# Designing a minibinder against a Chitinophagaceae lipocalin-like protein

The target is a lipocalin-like domain-containing protein from Chitinophagaceae.

Target sequence: MALAVSTIFAFCSKSNDTNNSYSGKWELRITDNGSTGYKEHAEGNGNKFLISDDSLYCFANHKLQYTRAFTLVKDTLRGYGEDRLADKLVSDDDYLSTHFFEVSNNNLTVYTGIPAADGGKAVYVRIN

Starting binder sequence: NSDEVRVNQLFIFLKVILRFAAKKKGMDGATAREIIRKLKARGASPDEIQEVANEVLEKYGVSDDEMLEIAAEYRKAVAAAQ

Predicted complex (target, then binder):
Amino acid sequence: MALAVSTIFAFCSKSNDTNNSYSGKWELRITDNGSTGYKEHAEGNGNKFLISDDSLYCFANHKLQYTRAFTLVKDTLRGYGEDRLADKLVSDDDYLSTHFFEVSNNNLTVYTGIPAADGGKAVYVRIN
Amino acid sequence: NSDEVRVNQLFIFLKVILRFAAKKKGMDGATAREIIRKLKARGASPDEIQEVANEVLEKYGVSDDEMLEIAAEYRKAVAAAQ
């Protein structure tokens, strides 16, 4: 964790050159994965990401699940439509370092990158 | 080790939350200190500390905007602790 703090400092420099529209409050609206299929989620569901600078705060059902420092690096997102450059999450948690983030307008899409056969996506909308 | 570092960081996080609750939400400062004392006395695990943090956030109605303020203070506290 102390070494991760030092590493995060270096990674934060890299992320400052990317899209800075990730900061804010994001609530889940759509999940689509191999195990549960396509689902829509009502407003006020409490499944949220709060993103502040280089830290994210994940809530499920209104309860904080984890906090992580992270950076974003460009890598190729494959298997979710057209192959394209997207932001890959990098953190001291190996599992979270398999995720891709993509912001378009007021949507944050999170793609799971490791289980290609069981990969999935979640779409969040920005809330105020 | 990594568990001790995680516990220490979660205590920093909880302390920031408690300070916020005491200053902005009417929590009594003695209550805040007792929460920390009890967790340390029982050697609370990372999960237990996180659960208590969640209980405080919920009980005192901490909004998303307030959580982002807490997040900024937490980052400063972690940096100060090295």

None of these binders has been made or tested, so every structure and binding effect here is a prediction.

## 1. What happens when the binder's Ala71 becomes Met?

Ala71 to Met reduces predicted binding. In the starting design, this helix 4 alanine rests against the target's Tyr57. With methionine, the binder no longer has a reliably modelled position on the target, perhaps because the longer side chain has no room.

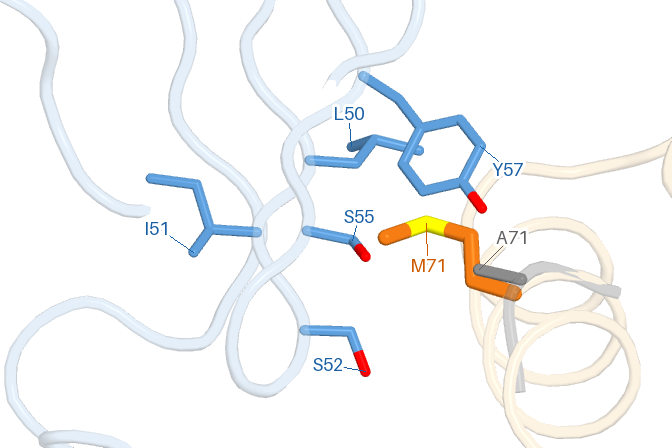
Ala71 to Met near the target's Leu50, Ser52 and Tyr57, with the old side chain gray, the new one orange and target residues blue. Here and below, any dashes link polar atoms that lie close in one sampled model; the description keeps to bonds found in a majority of the models.

## 2. Does Val5 to Asn in helix 1 make a difference?

Predicted binding is essentially unchanged. Neither valine nor the more polar asparagine holds a lasting contact with the target, and the starting design remains the running best.

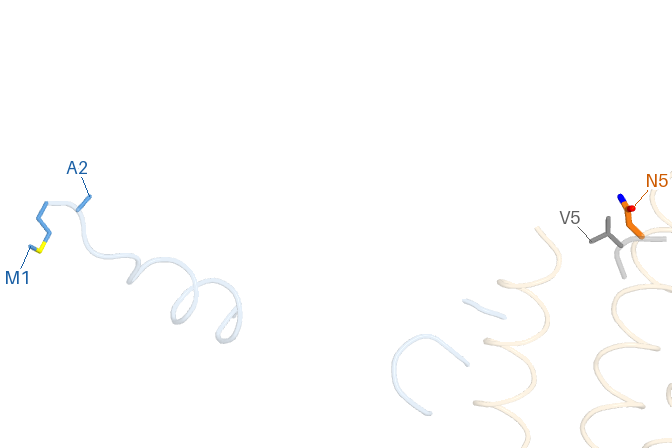
Val5 to Asn, with the target's Met1 and Ala2.

## 3. How does Ala71 to Lys fare?

This substitution leaves predicted binding reduced. Alanine's snug contact with the target's Tyr57 gives way to an uncertain binding arrangement. Lysine is charged and methionine is not, so their shared length is the likelier problem.

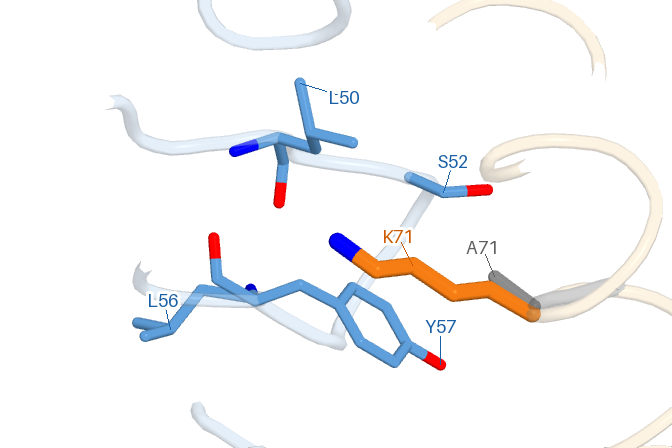
Ala71 to Lys, overlaid on the earlier design's pose, with the target's Leu50, Ser52, Leu56 and Tyr57.

## 4. What do Gln9 to Glu and Asp65 to Leu do together?

The pair reduces predicted binding, and the complex cannot be modelled with confidence. Gln9 in helix 1 has no regular partner, whereas Asp65 in helix 4 forms a salt bridge with the target's Lys25. Leucine cannot supply that charge, a plausible cause, although neither substitution is tried alone.

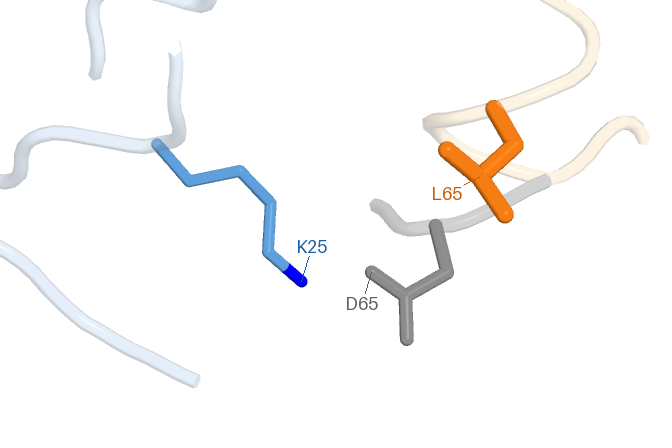
Asp65 to Leu beside the target's Lys25.

## 5. What about Gln50 to Val with Asn54 to Thr?

Predicted binding is reduced, and the binder's placement becomes unclear. In helix 3, Gln50 hydrogen bonds to the backbone of the target's Leu64 and Gln65. Asn54 also bonds to the Leu64 backbone and lies against Lys63 and Leu64. Removing both amides may loosen the hold on this strand, but their roles cannot be separated here.

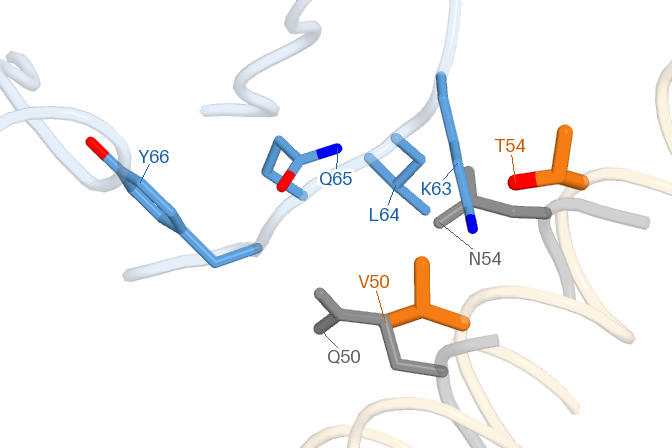
Gln50 to Val and Asn54 to Thr, with the target's Lys63, Leu64, Gln65 and Tyr66.

## 6. Does Val5 to Met change anything?

The design shows about the same predicted binding as the running best. Like valine and asparagine, methionine finds no consistent partner on the target, suggesting that position 5 contributes little.

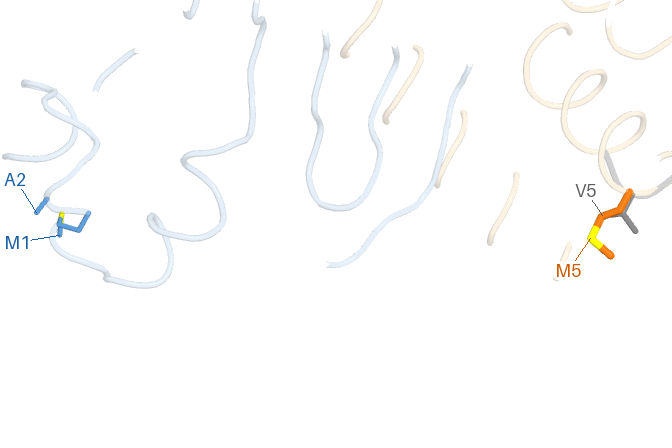
Val5 to Met, with the target's Met1 and Ala2.

## 7. What is the effect of Asn54 to Met?

Asn54 to Met reduces predicted binding, leaving no dependable model of the complex. Methionine's side chain cannot reproduce asparagine's hydrogen bond to the backbone of the target's Leu64. That loss, or the extra length, could be responsible.

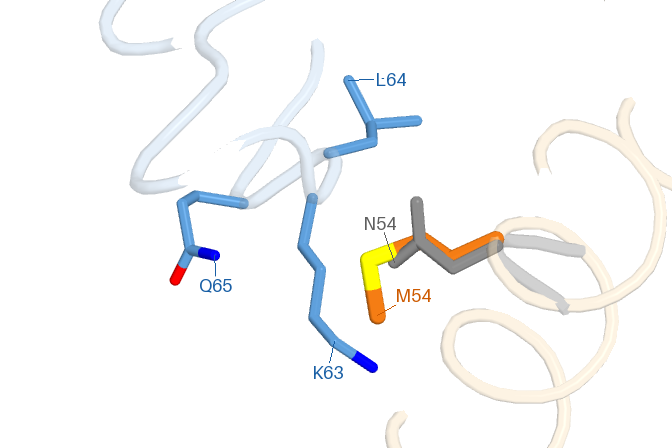
Asn54 to Met, overlaid on the earlier design's pose, with the target's Lys63, Leu64 and Gln65.

## 8. How does the binder respond to Phe13 to Leu?

Predicted binding is improved, and this design becomes the running best. The helix 1 phenylalanine presses against the target's Leu64 and Thr67, while leucine only grazes them. Lighter contact does not itself explain the gain, though a smaller side chain might let the helices settle more comfortably.

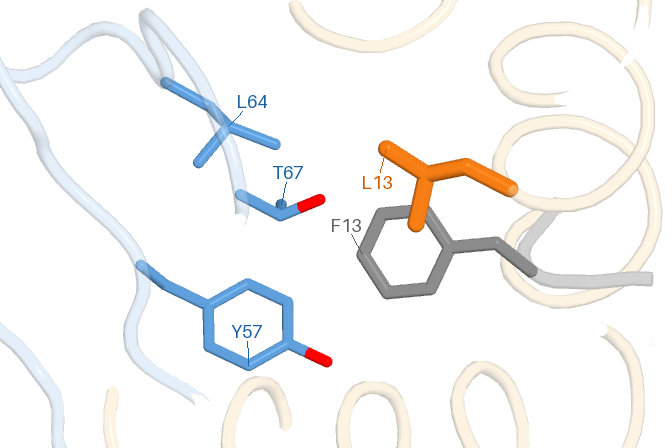
Phe13 to Leu, with the target's Tyr57, Leu64 and Thr67.

## 9. What does Met67 to Phe bring?

It brings a large improvement in predicted binding and is carried forward alongside Leu13. Met67 in helix 4 lies on the target's Leu50, Tyr57 and Phe59. Phenylalanine keeps those contacts and also reaches Leu64. A broad, rigid ring probably covers this hydrophobic, partly aromatic patch better than a flexible chain does.

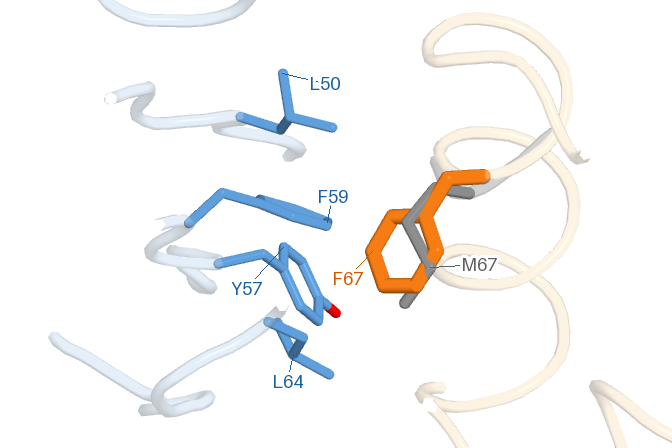
Met67 to Phe among the target's Leu50, Tyr57, Phe59 and Leu64.

## 10. What follows from Asn54 to Asp?

Predicted binding is sharply reduced. The binder's new aspartate keeps a hydrogen bond to the backbone of the target's Leu64 and gains a salt bridge with Lys63, but stops packing against Leu64. Elsewhere, the binder's Tyr74 loses its contact with the target's Tyr57. A neutral amide seems to suit this spot better, even with a lysine nearby.

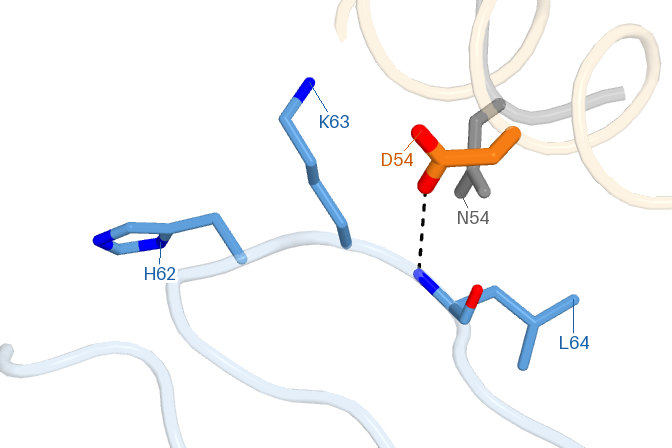
Asn54 to Asp, with the target's His62, Lys63 and Leu64.

## 11. Does Asp64 to Glu matter?

It does, as predicted binding is greatly reduced. The binder's Asp64, in helix 4, nestles against the target's Lys25, Lys48 and Leu50 and forms a salt bridge with Lys48. Glutamate keeps the bridge but loses touch with Lys25. With the charge unchanged, the extra methylene probably spoils a close fit.

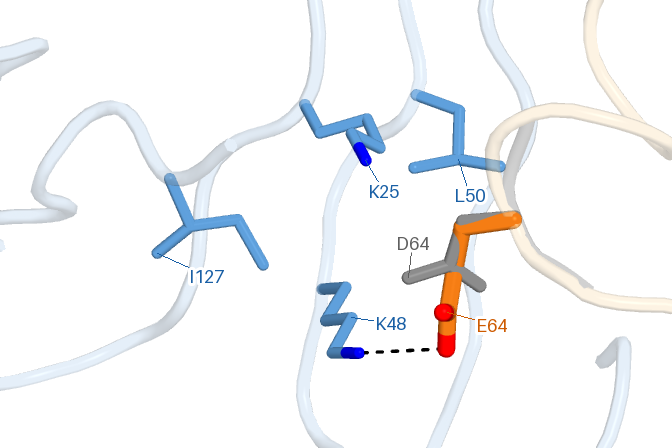
Asp64 to Glu, with the target's Lys25, Lys48, Leu50 and Ile127.

## 12. How does Asp64 to Tyr compare with the running best?

Predicted binding is heavily reduced, and no trustworthy binding arrangement emerges. Tyrosine removes the charge that pairs with the target's Lys48 and puts a bulky ring where a short side chain fits. Both changes may contribute.

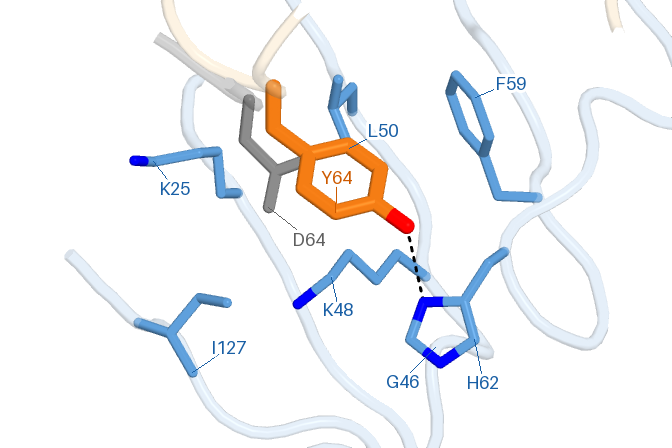
Asp64 to Tyr, with target residues including Lys25, Lys48, Leu50 and Phe59.

## 13. What happens with Phe67 to Ile?

The result is a large reduction in predicted binding. Isoleucine still meets the target's Leu50 and Phe59 but misses Tyr57 and Leu64, and the binder's Tyr74 also parts from Tyr57. Being hydrophobic is apparently not enough without the reach to span the patch.

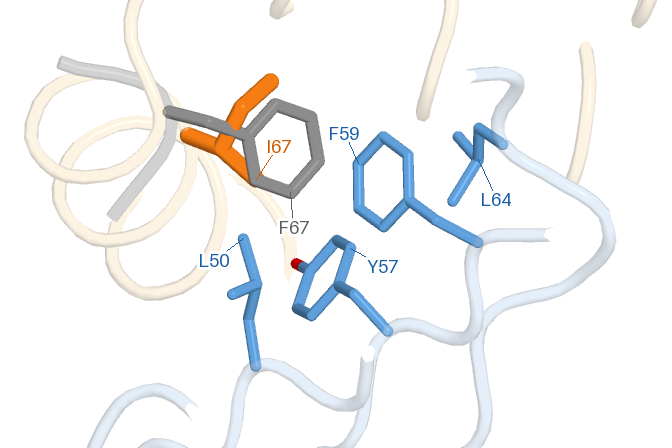
Phe67 to Ile among the target's Leu50, Tyr57, Phe59 and Leu64.

## 14. What do Ser2 to Leu and Gln50 to Ile do as a pair?

Together they improve predicted binding, and both join the running best. In helix 1, Leu2 leans on the target's Asp92, where serine has no stable contact. Ile50 gives up glutamine's packing on the target's Gln65 and its backbone hydrogen bonds, only brushing Leu64, Gln65 and Tyr66. Neither substitution can take the credit alone, but those hydrogen bonds appear dispensable in this design.

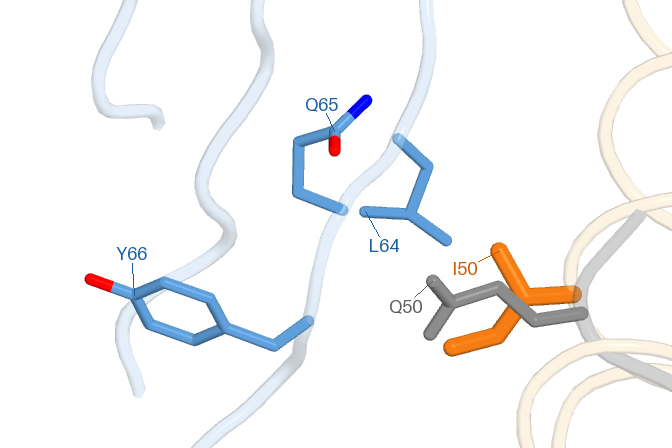
Gln50 to Ile, with the target's Leu64, Gln65 and Tyr66.

## 15. What comes of Phe67 to Asn?

Predicted binding is strongly reduced. Of the hydrophobic patch, the small, polar asparagine touches only the target's Leu50. The binder's Tyr74 leaves Tyr57, and its Arg75 loses a hydrogen bond to Ser55 while gaining packing against the target's Asp54. As with isoleucine, poorer coverage seems to disturb contacts further along helix 4.

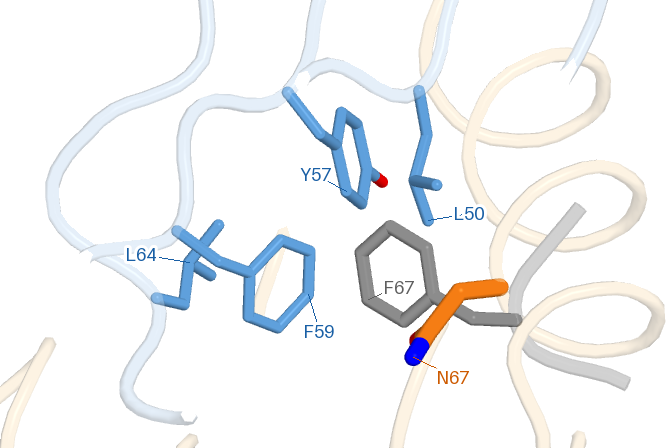
Phe67 to Asn among the target's Leu50, Tyr57, Phe59 and Leu64.

## 16. Does Glu58 to Asp shift the balance?

Predicted binding is practically unchanged, so the running best keeps Glu58. Either acid forms a salt bridge from helix 3 to the target's Lys63, whose flexible side chain can presumably accommodate both lengths.

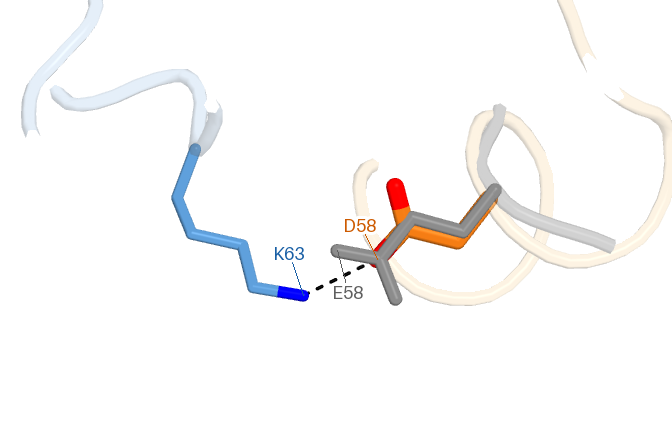
Glu58 to Asp beside the target's Lys63.

## 17. Where does Ala71 to Ser leave the design?

It leaves predicted binding about the same, and Ala71 stays. Serine preserves the packing against the target's Tyr57 and adds a hydrogen bond to it, with no clear benefit. Set beside methionine and lysine, this suggests that small size matters more than polarity here.

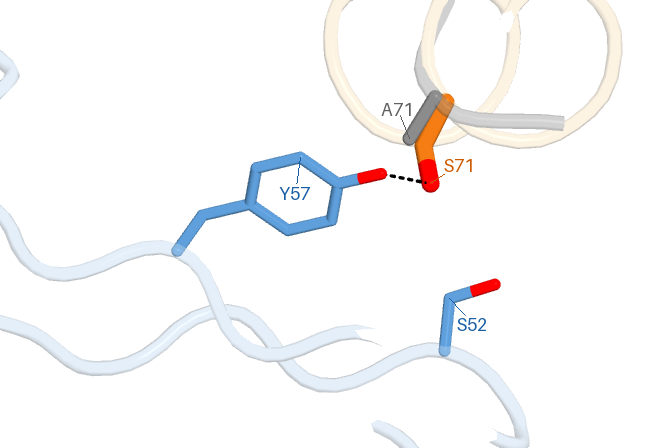
Ala71 to Ser, with the target's Ser52 and Tyr57.

## 18. How does Asp64 to Tyr fare with Leu2 and Ile50 present?

Predicted binding is reduced, though by less than in design 12. This time the complex can be modelled, with tyrosine lying against the target's Lys48, Leu50 and Phe59 and hydrogen bonding to His62. The Lys48 salt bridge and Lys25 contact are gone. The binder's Arg75 also trades its hydrogen bond to the target's Ser55 for packing and a salt bridge with Asp53. The new contacts apparently cannot make up for aspartate's fit and charge.

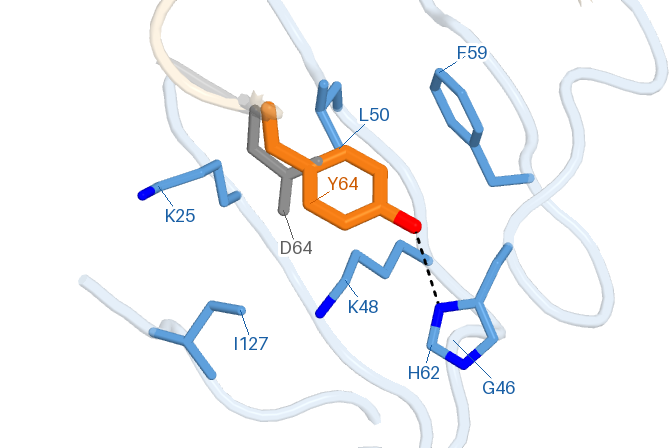
Asp64 to Tyr, with target residues including Lys25, Lys48, Leu50, Phe59 and His62.

## What this target wants from a binder

Design 14 is the best overall, with a confidently modelled interface and much better predicted binding than the start. It carries Ser2 to Leu, Phe13 to Leu, Gln50 to Ile and Met67 to Phe.

Final binder sequence: NLDEVRVNQLFILLKVILRFAAKKKGMDGATAREIIRKLKARGASPDEIIEVANEVLEKYGVSDDEFLEIAAEYRKAVAAAQ

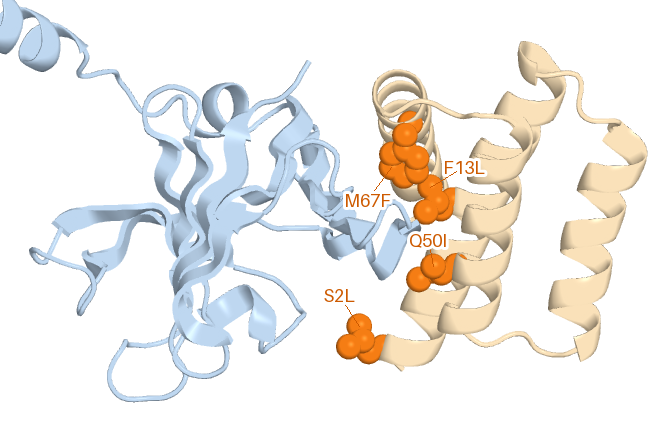
The final complex, with the target pale blue, the binder pale orange and the side chains that differ from the start as orange spheres.

The predictions favor an interface built around helix 4, with a broad aromatic ring at binder position 67 covering the target's Leu50, Tyr57, Phe59 and Leu64. Position 71 is best kept small, as alanine or serine, against the target's Tyr57, which the binder's Tyr74 also touches. Position 64 favors aspartate, which pairs with the target's Lys48 while fitting against Lys25. The binder's Asp65 and Leu68 also meet Lys25, and its Arg75 engages the target's Asp54 and Ser55, though none of these is tested alone.

In helix 3, the predictions favor asparagine at position 54, bonded to the backbone of the target's Leu64, and accept either acid at 58 opposite Lys63. Leucine is preferred to phenylalanine at 13, while Leu2 and Ile50 are supported only as a pair. Leu2 and the binder's Arg6 both meet the target's Asp92, although Arg6 also sits near the like charge of the target's Arg68.

The predictions argue against long side chains at 71, smaller ones at 67, and glutamate or tyrosine at 64. They also warn against trading a close fit for a new salt bridge, as aspartate does at binder position 54.